# Mutating a nanobody against a VOC domain-containing protein

The target was a VOC domain-containing protein from unclassified Candidatus Omnitrophota, possibly just one domain of it.

Target sequence: MRFGHVAITVSDLERSELFYEHVFGFLRIDKIRDKEFTISIMKKDGIVLELFSALNSLSFPGYRKNLETDLRTCGVKHFAFSVDDIEKEYNRLKDKGVEFLTGIKSLNAKTRYFFIRDPDGIFIEIVQDNE

Starting nanobody (VHH): QVQLQESGGGLVQPGGSLRLSCAASGFTISRYLMGWFRQAPGKEREFVAASSSVIGRTNYADSVKGRFTISTDNAKNTVYLQMNSLNSGDTAVYYCAASRDLTLGRTDEKYYDYWGQGTQVTVSS

Predicted structure:
Amino acid sequence: MRFGHVAITVSDLERSELFYEHVFGFLRIDKIRDKEFTISIMKKDGIVLELFSALNSLSFPGYRKNLETDLRTCGVKHFAFSVDDIEKEYNRLKDKGVEFLTGIKSLNAKTRYFFIRDPDGIFIEIVQDNE
Amino acid sequence: QVQLQESGGGLVQPGGSLRLSCAASGFTISRYLMGWFRQAPGKEREFVAASSSVIGRTNYADSVKGRFTISTDNAKNTVYLQMNSLNSGDTAVYYCAASRDLTLGRTDEKYYDYWGQGTQVTVSS
């Protein structure tokens, strides 16, 4: 068994496709349409991200838009990308203009991280783990 | 065929306000980095503001922060520049531009692929 995918619901499918392509280099490899949903299958380096668009999507709740209150909420929290050089990635993302939640922080002696938001406010963690 | 057409330029007194419009055709502005540049006589064209609906954020030159606001109306495929508290240093030809590169931090004109013909803004004392 291997990790398959992460799925997120987005408010504007084409915008989110462009965001993940532009910011992280994902490419859409398939689009699945049914009566209520359109799903874009995005892929990069064996990682699969599914973008769901619904006709009557619900807004991301306010208590999940703040990292502190989101951490107290039961359910899936966020997804993360591991990077080799977190300072380089921080500067690259800053140049892109993405919304940062945090600067670079230390979890422990070997692990540093920061958070950004996608266009719908979904949290994305960038993490560097030294072995 | 891509076209950008600015309008709304004119003569204004110091401290006044003006709103520029840029109608786009041949592409959808919500998928591009949309920007405004300006060129004063005898000077190089300089960055004023940019907006990306994809990133969901804006960028401003320091000289216009707090006074100018870039915005979009995606239904009309139109970009605006609201200019408040104008002074003589704002006198220039203002150009609308679009870039396929969505990177807000890249403000050099060489990163923009499409350009309008410009509209004159004159702030007279």

Numbering is sequential along each chain, with no antibody scheme. Every structure and binding outcome here came from computational prediction rather than measurement.

The nanobody started out across two stretches of the target. On a helix carrying target E14, L18, F19 and H22, it placed R31 (CDR1), V54 and I55 (CDR2), and L102 and T103 (CDR3). At target D95 to E99, where another helix runs into a loop, it used I55, R57 and residues 103 to 105.

All mutations were in the nanobody. Each mutant was built on and compared with the baseline, meaning the best design up to that point.

## T107->I

T107 in CDR3 had no consistent contact with the target. According to the prediction, T107->I made the binder worse at holding on, so it was dropped. Isoleucine made no consistent contact either, leaving the result unexplained.

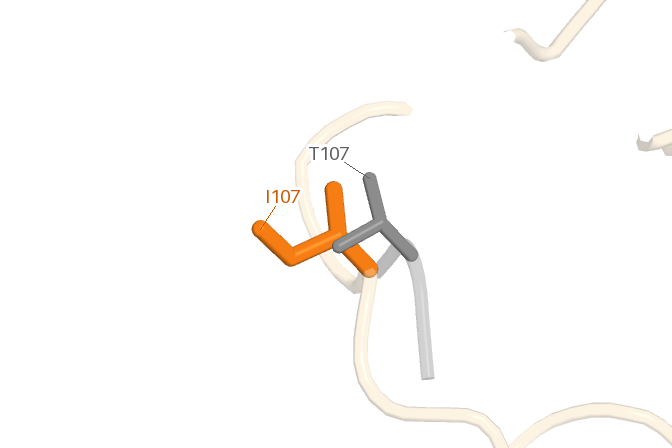
T107->I, with the old side chain gray and the new one orange; target residues, blue in close-ups, are too distant to appear here. Each close-up shows one of several predicted models, with close polar atoms joined by dashes; the description keeps to bonds found in a majority of the models.

## T103->L

T103 in CDR3 lay against target D95 and K96, hydrogen-bonded to K96, and reached target H22 through a backbone hydrogen bond. In the computation, T103->L appeared to compromise binding severely, and threonine stayed. The mutant could not be placed reliably on the target. A purely hydrocarbon side chain may be a poor match for this charged patch.

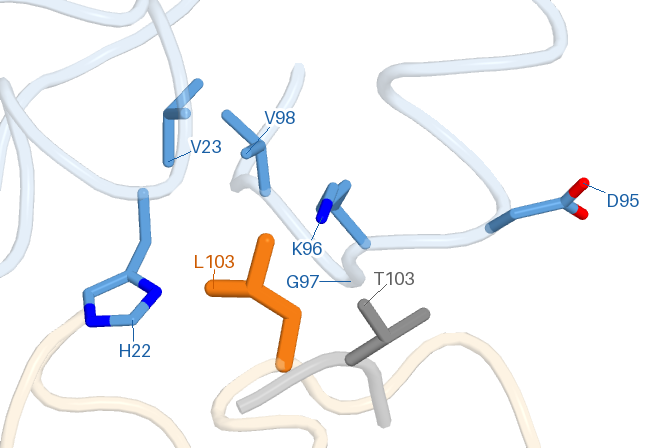
T103->L beside target H22, V23 and D95 to V98.

## L102->A and L104->Y

In CDR3, L102 rested on target H22, while L104 touched target G97 and shared a backbone hydrogen bond with target K96. Carrying L102->A and L104->Y, the modelled complex appeared far less stable than the baseline, so both leucines stayed. No dependable binding geometry emerged. Alanine may have lost packing or tyrosine may have crowded the loop, but their effects could not be separated.

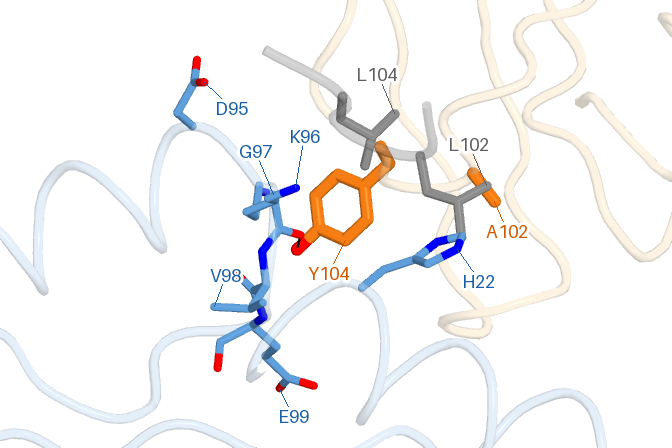
L102->A and L104->Y with target H22 and D95 to E99.

## R57->W

R57 in CDR2 hydrogen-bonded to the backbone of target G97 and lay along target V98 and E99. In silico, the R57->W mutant's affinity fell sharply, and it was discarded. Its position on the target was uncertain. A rigid indole probably cannot deliver a hydrogen bond to that backbone the way a long, flexible side chain can.

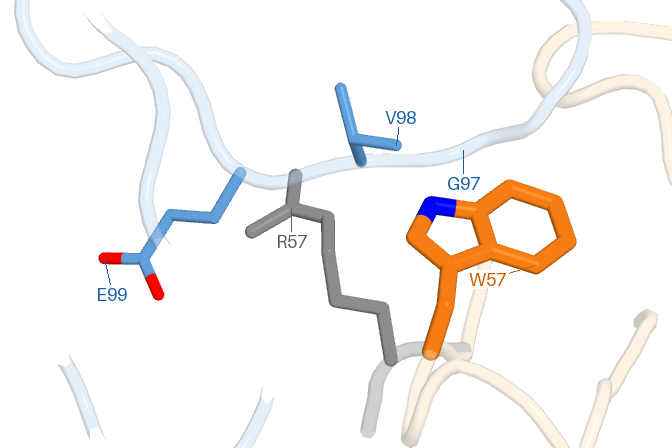
R57->W near target G97, V98 and E99.

## R31->N

R31 in CDR1 leaned on target E14 and L18 and formed a salt bridge with E14. R31->N was predicted to make the binder much worse at holding the target, so arginine stayed. There was no trustworthy arrangement to inspect. Short, neutral asparagine presumably lacked both the reach and the charge to engage this helix.

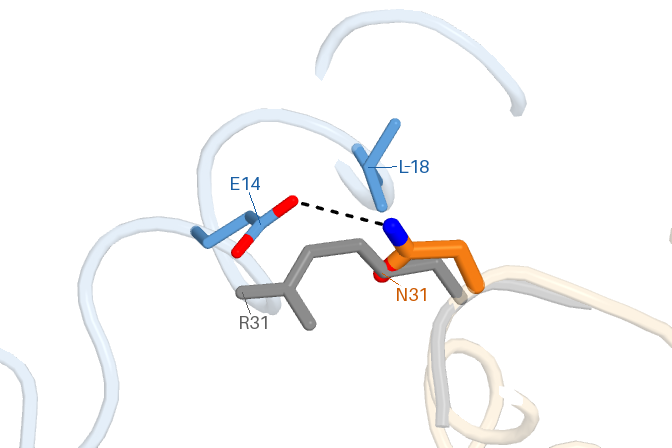
R31->N opposite target E14 and L18.

## T103->R

The baseline still had T103 against target D95 and K96. Computationally, T103->R appeared to damage binding badly and was rejected. The nanobody found no well-defined placement. Arginine could in principle pair with target D95, but repulsion from neighbouring K96 may have outweighed that.

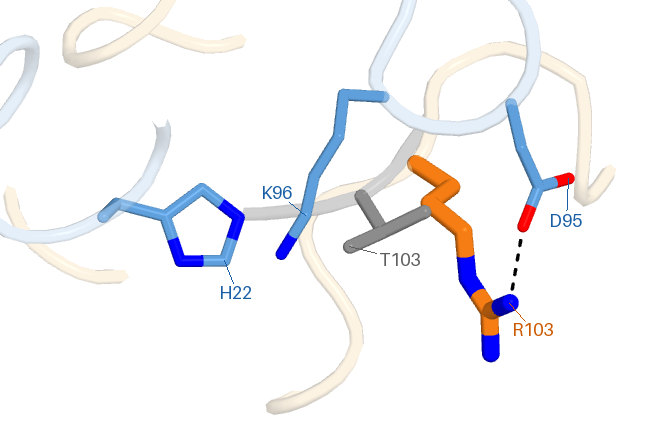
T103->R with target H22, D95 and K96.

## S53->F and G105->Y

S53 in CDR2 only grazed target R15, and G105 in CDR3 made a backbone-to-backbone hydrogen bond with target D95. With S53->F and G105->Y, the predicted complex appeared more stable, and this mutant became the baseline.

F53 settled against target R15, with a backbone hydrogen bond to it. Y105 kept the bond to target D95 and added packing on D95 and G97. Binder L104 also gained a backbone bond to target D95, while binder R57 lost its packing on target V98 and E99. The rings probably covered surface that the small residues had left open, though neither could be credited alone.

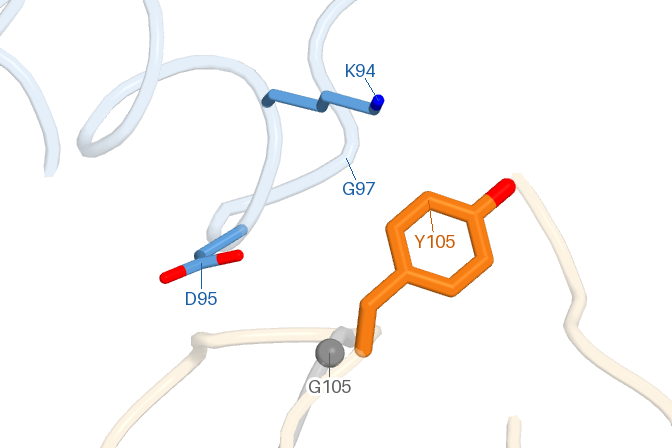
G105->Y beside target K94, D95 and G97.

## R57->K

R57 now held only its hydrogen bond to the backbone of target G97. The computed affinity of the R57->K mutant was on par with the baseline, which stayed unchanged.

Lysine made the same bond, suggesting that either long, positive donor could serve. Elsewhere, binder I55 and D101 gained backbone hydrogen bonds to target R15 and K96 respectively, and binder R106 paired with target D95. Binder R31 lost its salt bridge to target E14, and binder L104 its backbone bond to target K96.

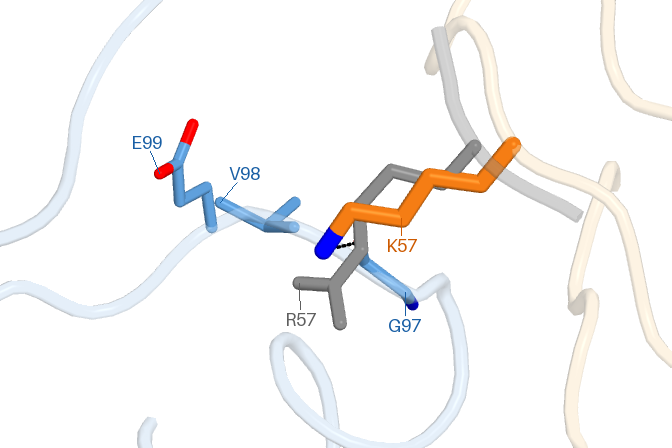
R57->K next to target G97, V98 and E99.

## L104->T

L104 bonded backbone to backbone with target D95 and K96 and touched target G97. According to the prediction, L104->T left the binder far worse at holding the target, so leucine stayed.

Threonine kept no lasting contact. Binder Y105 also lost its backbone bond to target D95, and binder I55 came away from target V98. Threonine branches close to the main chain and may have distorted CDR3, which would show how backbone bonds can depend on a side chain.

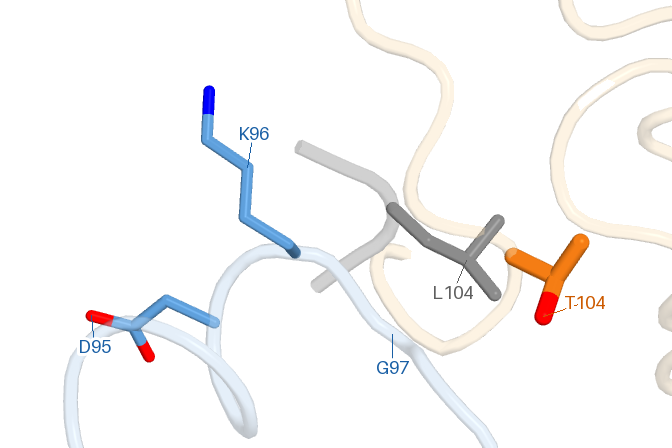
L104->T with target D95, K96 and G97.

## I55->V and R100->M

I55 in CDR2 sat against target F19, G97 and V98, while R100 in CDR3 just brushed target H22. In the model, I55->V with R100->M appeared to compromise binding, and neither was kept.

Valine still touched target G97 and V98 but lost F19, and methionine had no regular partner. Among other shifts, binder R31 switched its salt bridge from target E14 to E21, and binder L104 lost its backbone bond to target K96. Valine's shorter reach was one possible cause, but removing the charge at position 100 could also have mattered.

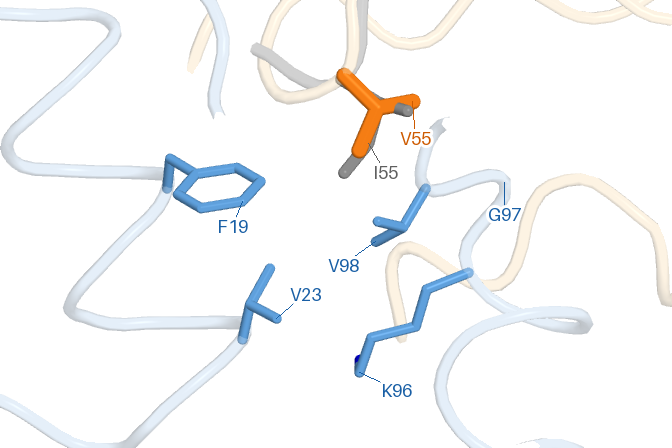
I55->V among target F19, V23, K96, G97 and V98.

## R57->V

R57 was still hydrogen-bonded to the backbone of target G97. Carrying R57->V, the computed complex appeared much less stable, and the mutant was set aside. No convincing docked structure came out. Valine's side chain is short and cannot donate a hydrogen bond, so with the tryptophan and lysine results, this suggested a need for a flexible, positive donor.

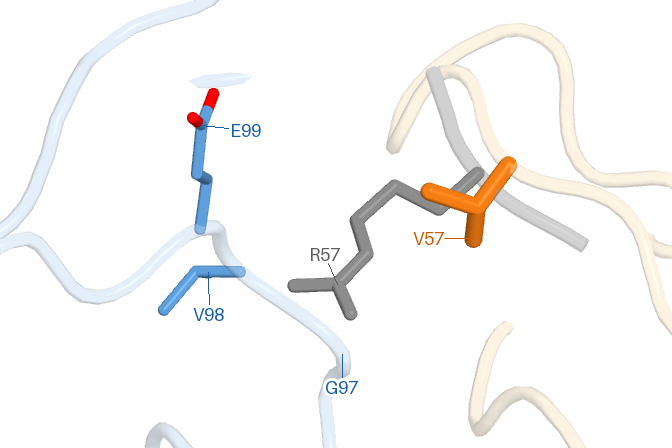
R57->V near target G97, V98 and E99.

## S30->R

S30 in CDR1 had no persistent contact with the target. In silico, the S30->R mutant's affinity improved, making it the new baseline. Arginine formed salt bridges with target D12 and E14. Its length and charge likely let it use an acidic patch beyond serine's reach, without costing existing contacts.

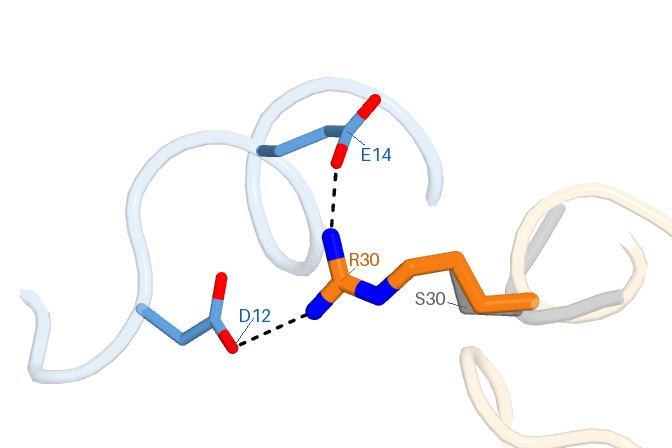
S30->R with target D12 and E14.

## F53->D and R57->K

F53 had packing and a backbone hydrogen bond with target R15, and R57 bonded to the backbone of target G97. Together, F53->D and R57->K were predicted to make the binder better at holding the target, and both were carried forward.

D53 kept the backbone bond but not the packing. K57 kept its bond and also pressed against target G97, while binder R31 lost its salt bridge to target E14. Aspartate's charge may suit target R15, although no salt bridge was seen. R57->K had been neutral alone, which hinted at a role for D53, but that was on an earlier baseline.

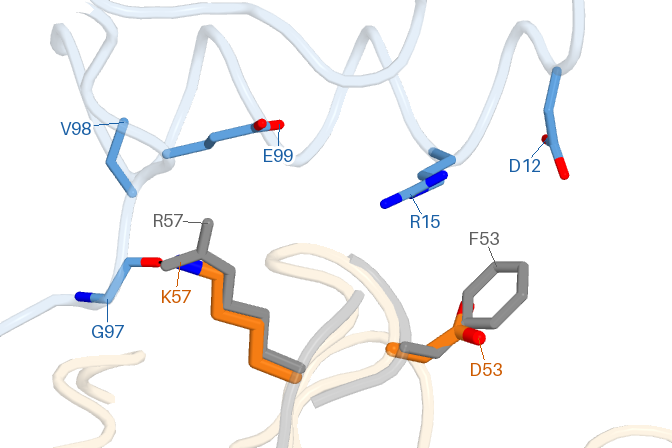
F53->D and R57->K with target D12, R15 and G97 to E99.

## T103->Y

T103 lay on target D95 and K96 and hydrogen-bonded to K96. In the computation, T103->Y appeared to boost binding, and it joined the baseline.

Tyrosine gave up that hydrogen bond but extended the packing to target R92. Binder R30 and R106 gained packing on target R15 and D95 respectively, and binder R31 gained a backbone bond to target H22. A salt bridge between binder D101 and target K96 disappeared.

Threonine's bond and small size thus seemed dispensable. A flat, neutral ring with a polar tip may lie along these charged side chains better than leucine or arginine, though those were tried on the starting design.

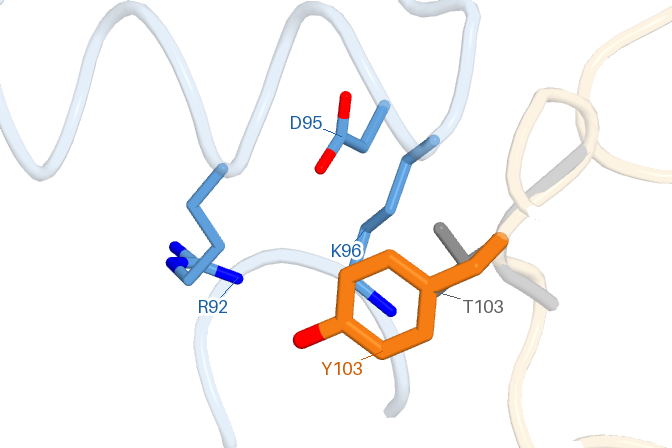
T103->Y against target R92, D95 and K96.

## Y103->R and R106->L

Y103 covered target R92, D95 and K96, and R106 in CDR3 both touched and salt-bridged target D95. With Y103->R and R106->L, the modelled complex appeared far less stable, so neither was adopted. Its geometry was too uncertain to read. Arginine at 103 had fared badly before, perhaps through charge repulsion, but leucine at 106 also removed a partner for target D95, so either could have contributed.

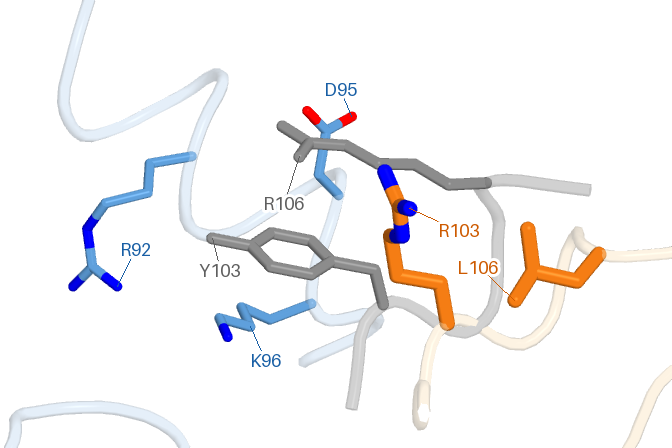
Y103->R and R106->L near target R92, D95 and K96.

## I55->T and Y105->W

I55 touched target G97, and Y105 lay over target D95 and G97 with a backbone bond to D95. With I55->T and Y105->W, predicted affinity declined steeply, and the baseline stood.

Both new residues kept those contacts, and W105 added a hydrogen bond to the backbone of target K94. Despite gains elsewhere too, binder R30, D53 and V54 all lost interactions with target R15. Either mutation may have shifted the nanobody on that helix.

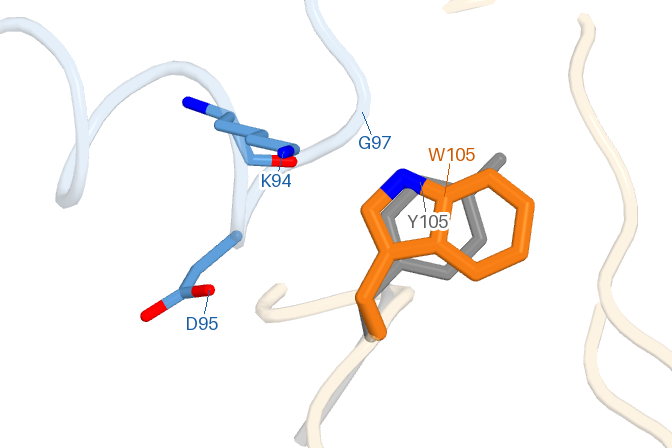
Y105->W beside target K94, D95 and G97.

## L104->F

L104 shared a backbone hydrogen bond with target D95. According to the prediction, L104->F made the binder much worse at holding the target, and leucine was retained. The bond survived, but binder Y103 lost its packing on target R92, and binder Y105 its packing on target D95. As with threonine here, neighbours suffered, suggesting that leucine helped set the shape of CDR3.

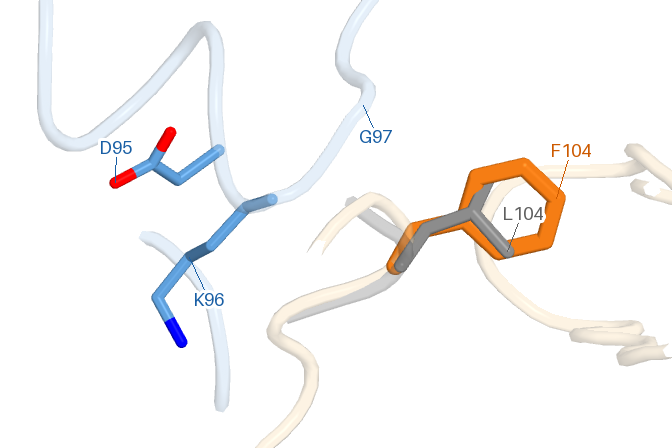
L104->F with target D95, K96 and G97.

## The resulting design and what the predictions favored

The best design was the T103->Y mutant, which carried S30->R, S53->D, R57->K, T103->Y and G105->Y relative to the start. It was predicted to bind far better than the starting nanobody, with a confidently modelled interface.

Final sequence: QVQLQESGGGLVQPGGSLRLSCAASGFTIRRYLMGWFRQAPGKEREFVAASSDVIGKTNYADSVKGRFTISTDNAKNTVYLQMNSLNSGDTAVYYCAASRDLYLYRTDEKYYDYWGQGTQVTVSS

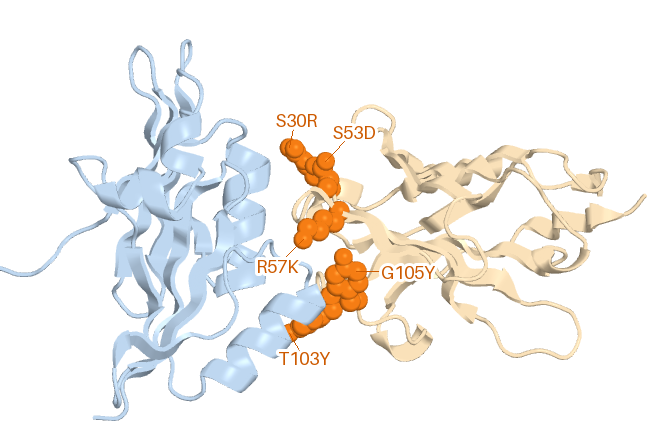
The final complex, with the target pale blue, the binder pale orange and side chains that differ from the start as orange spheres.

Along target D12 to H22, the predictions favored long, positive side chains in CDR1: R30 for target D12 and E14, and R31 for target L18 and E21. Binder D53 and V54 held target R15 through backbone hydrogen bonds. Hydrophobic V54, never varied, covered target L18 and F19, and binder L102 covered target H22.

Along target R92 to G97, they favored lysine or arginine at binder position 57 to reach the backbone of target G97. In CDR3 they favored tyrosine at 103 and leucine at 104, with Y105 and positive R106 also gathered around target D95.

They disfavored asparagine at binder position 31, tryptophan or valine at 57, leucine or arginine at 103, threonine or phenylalanine at 104, and isoleucine at 107. Keeping binder D53, I55, L102, Y105 and R106 also looked preferable, although those positions were only ever mutated in pairs.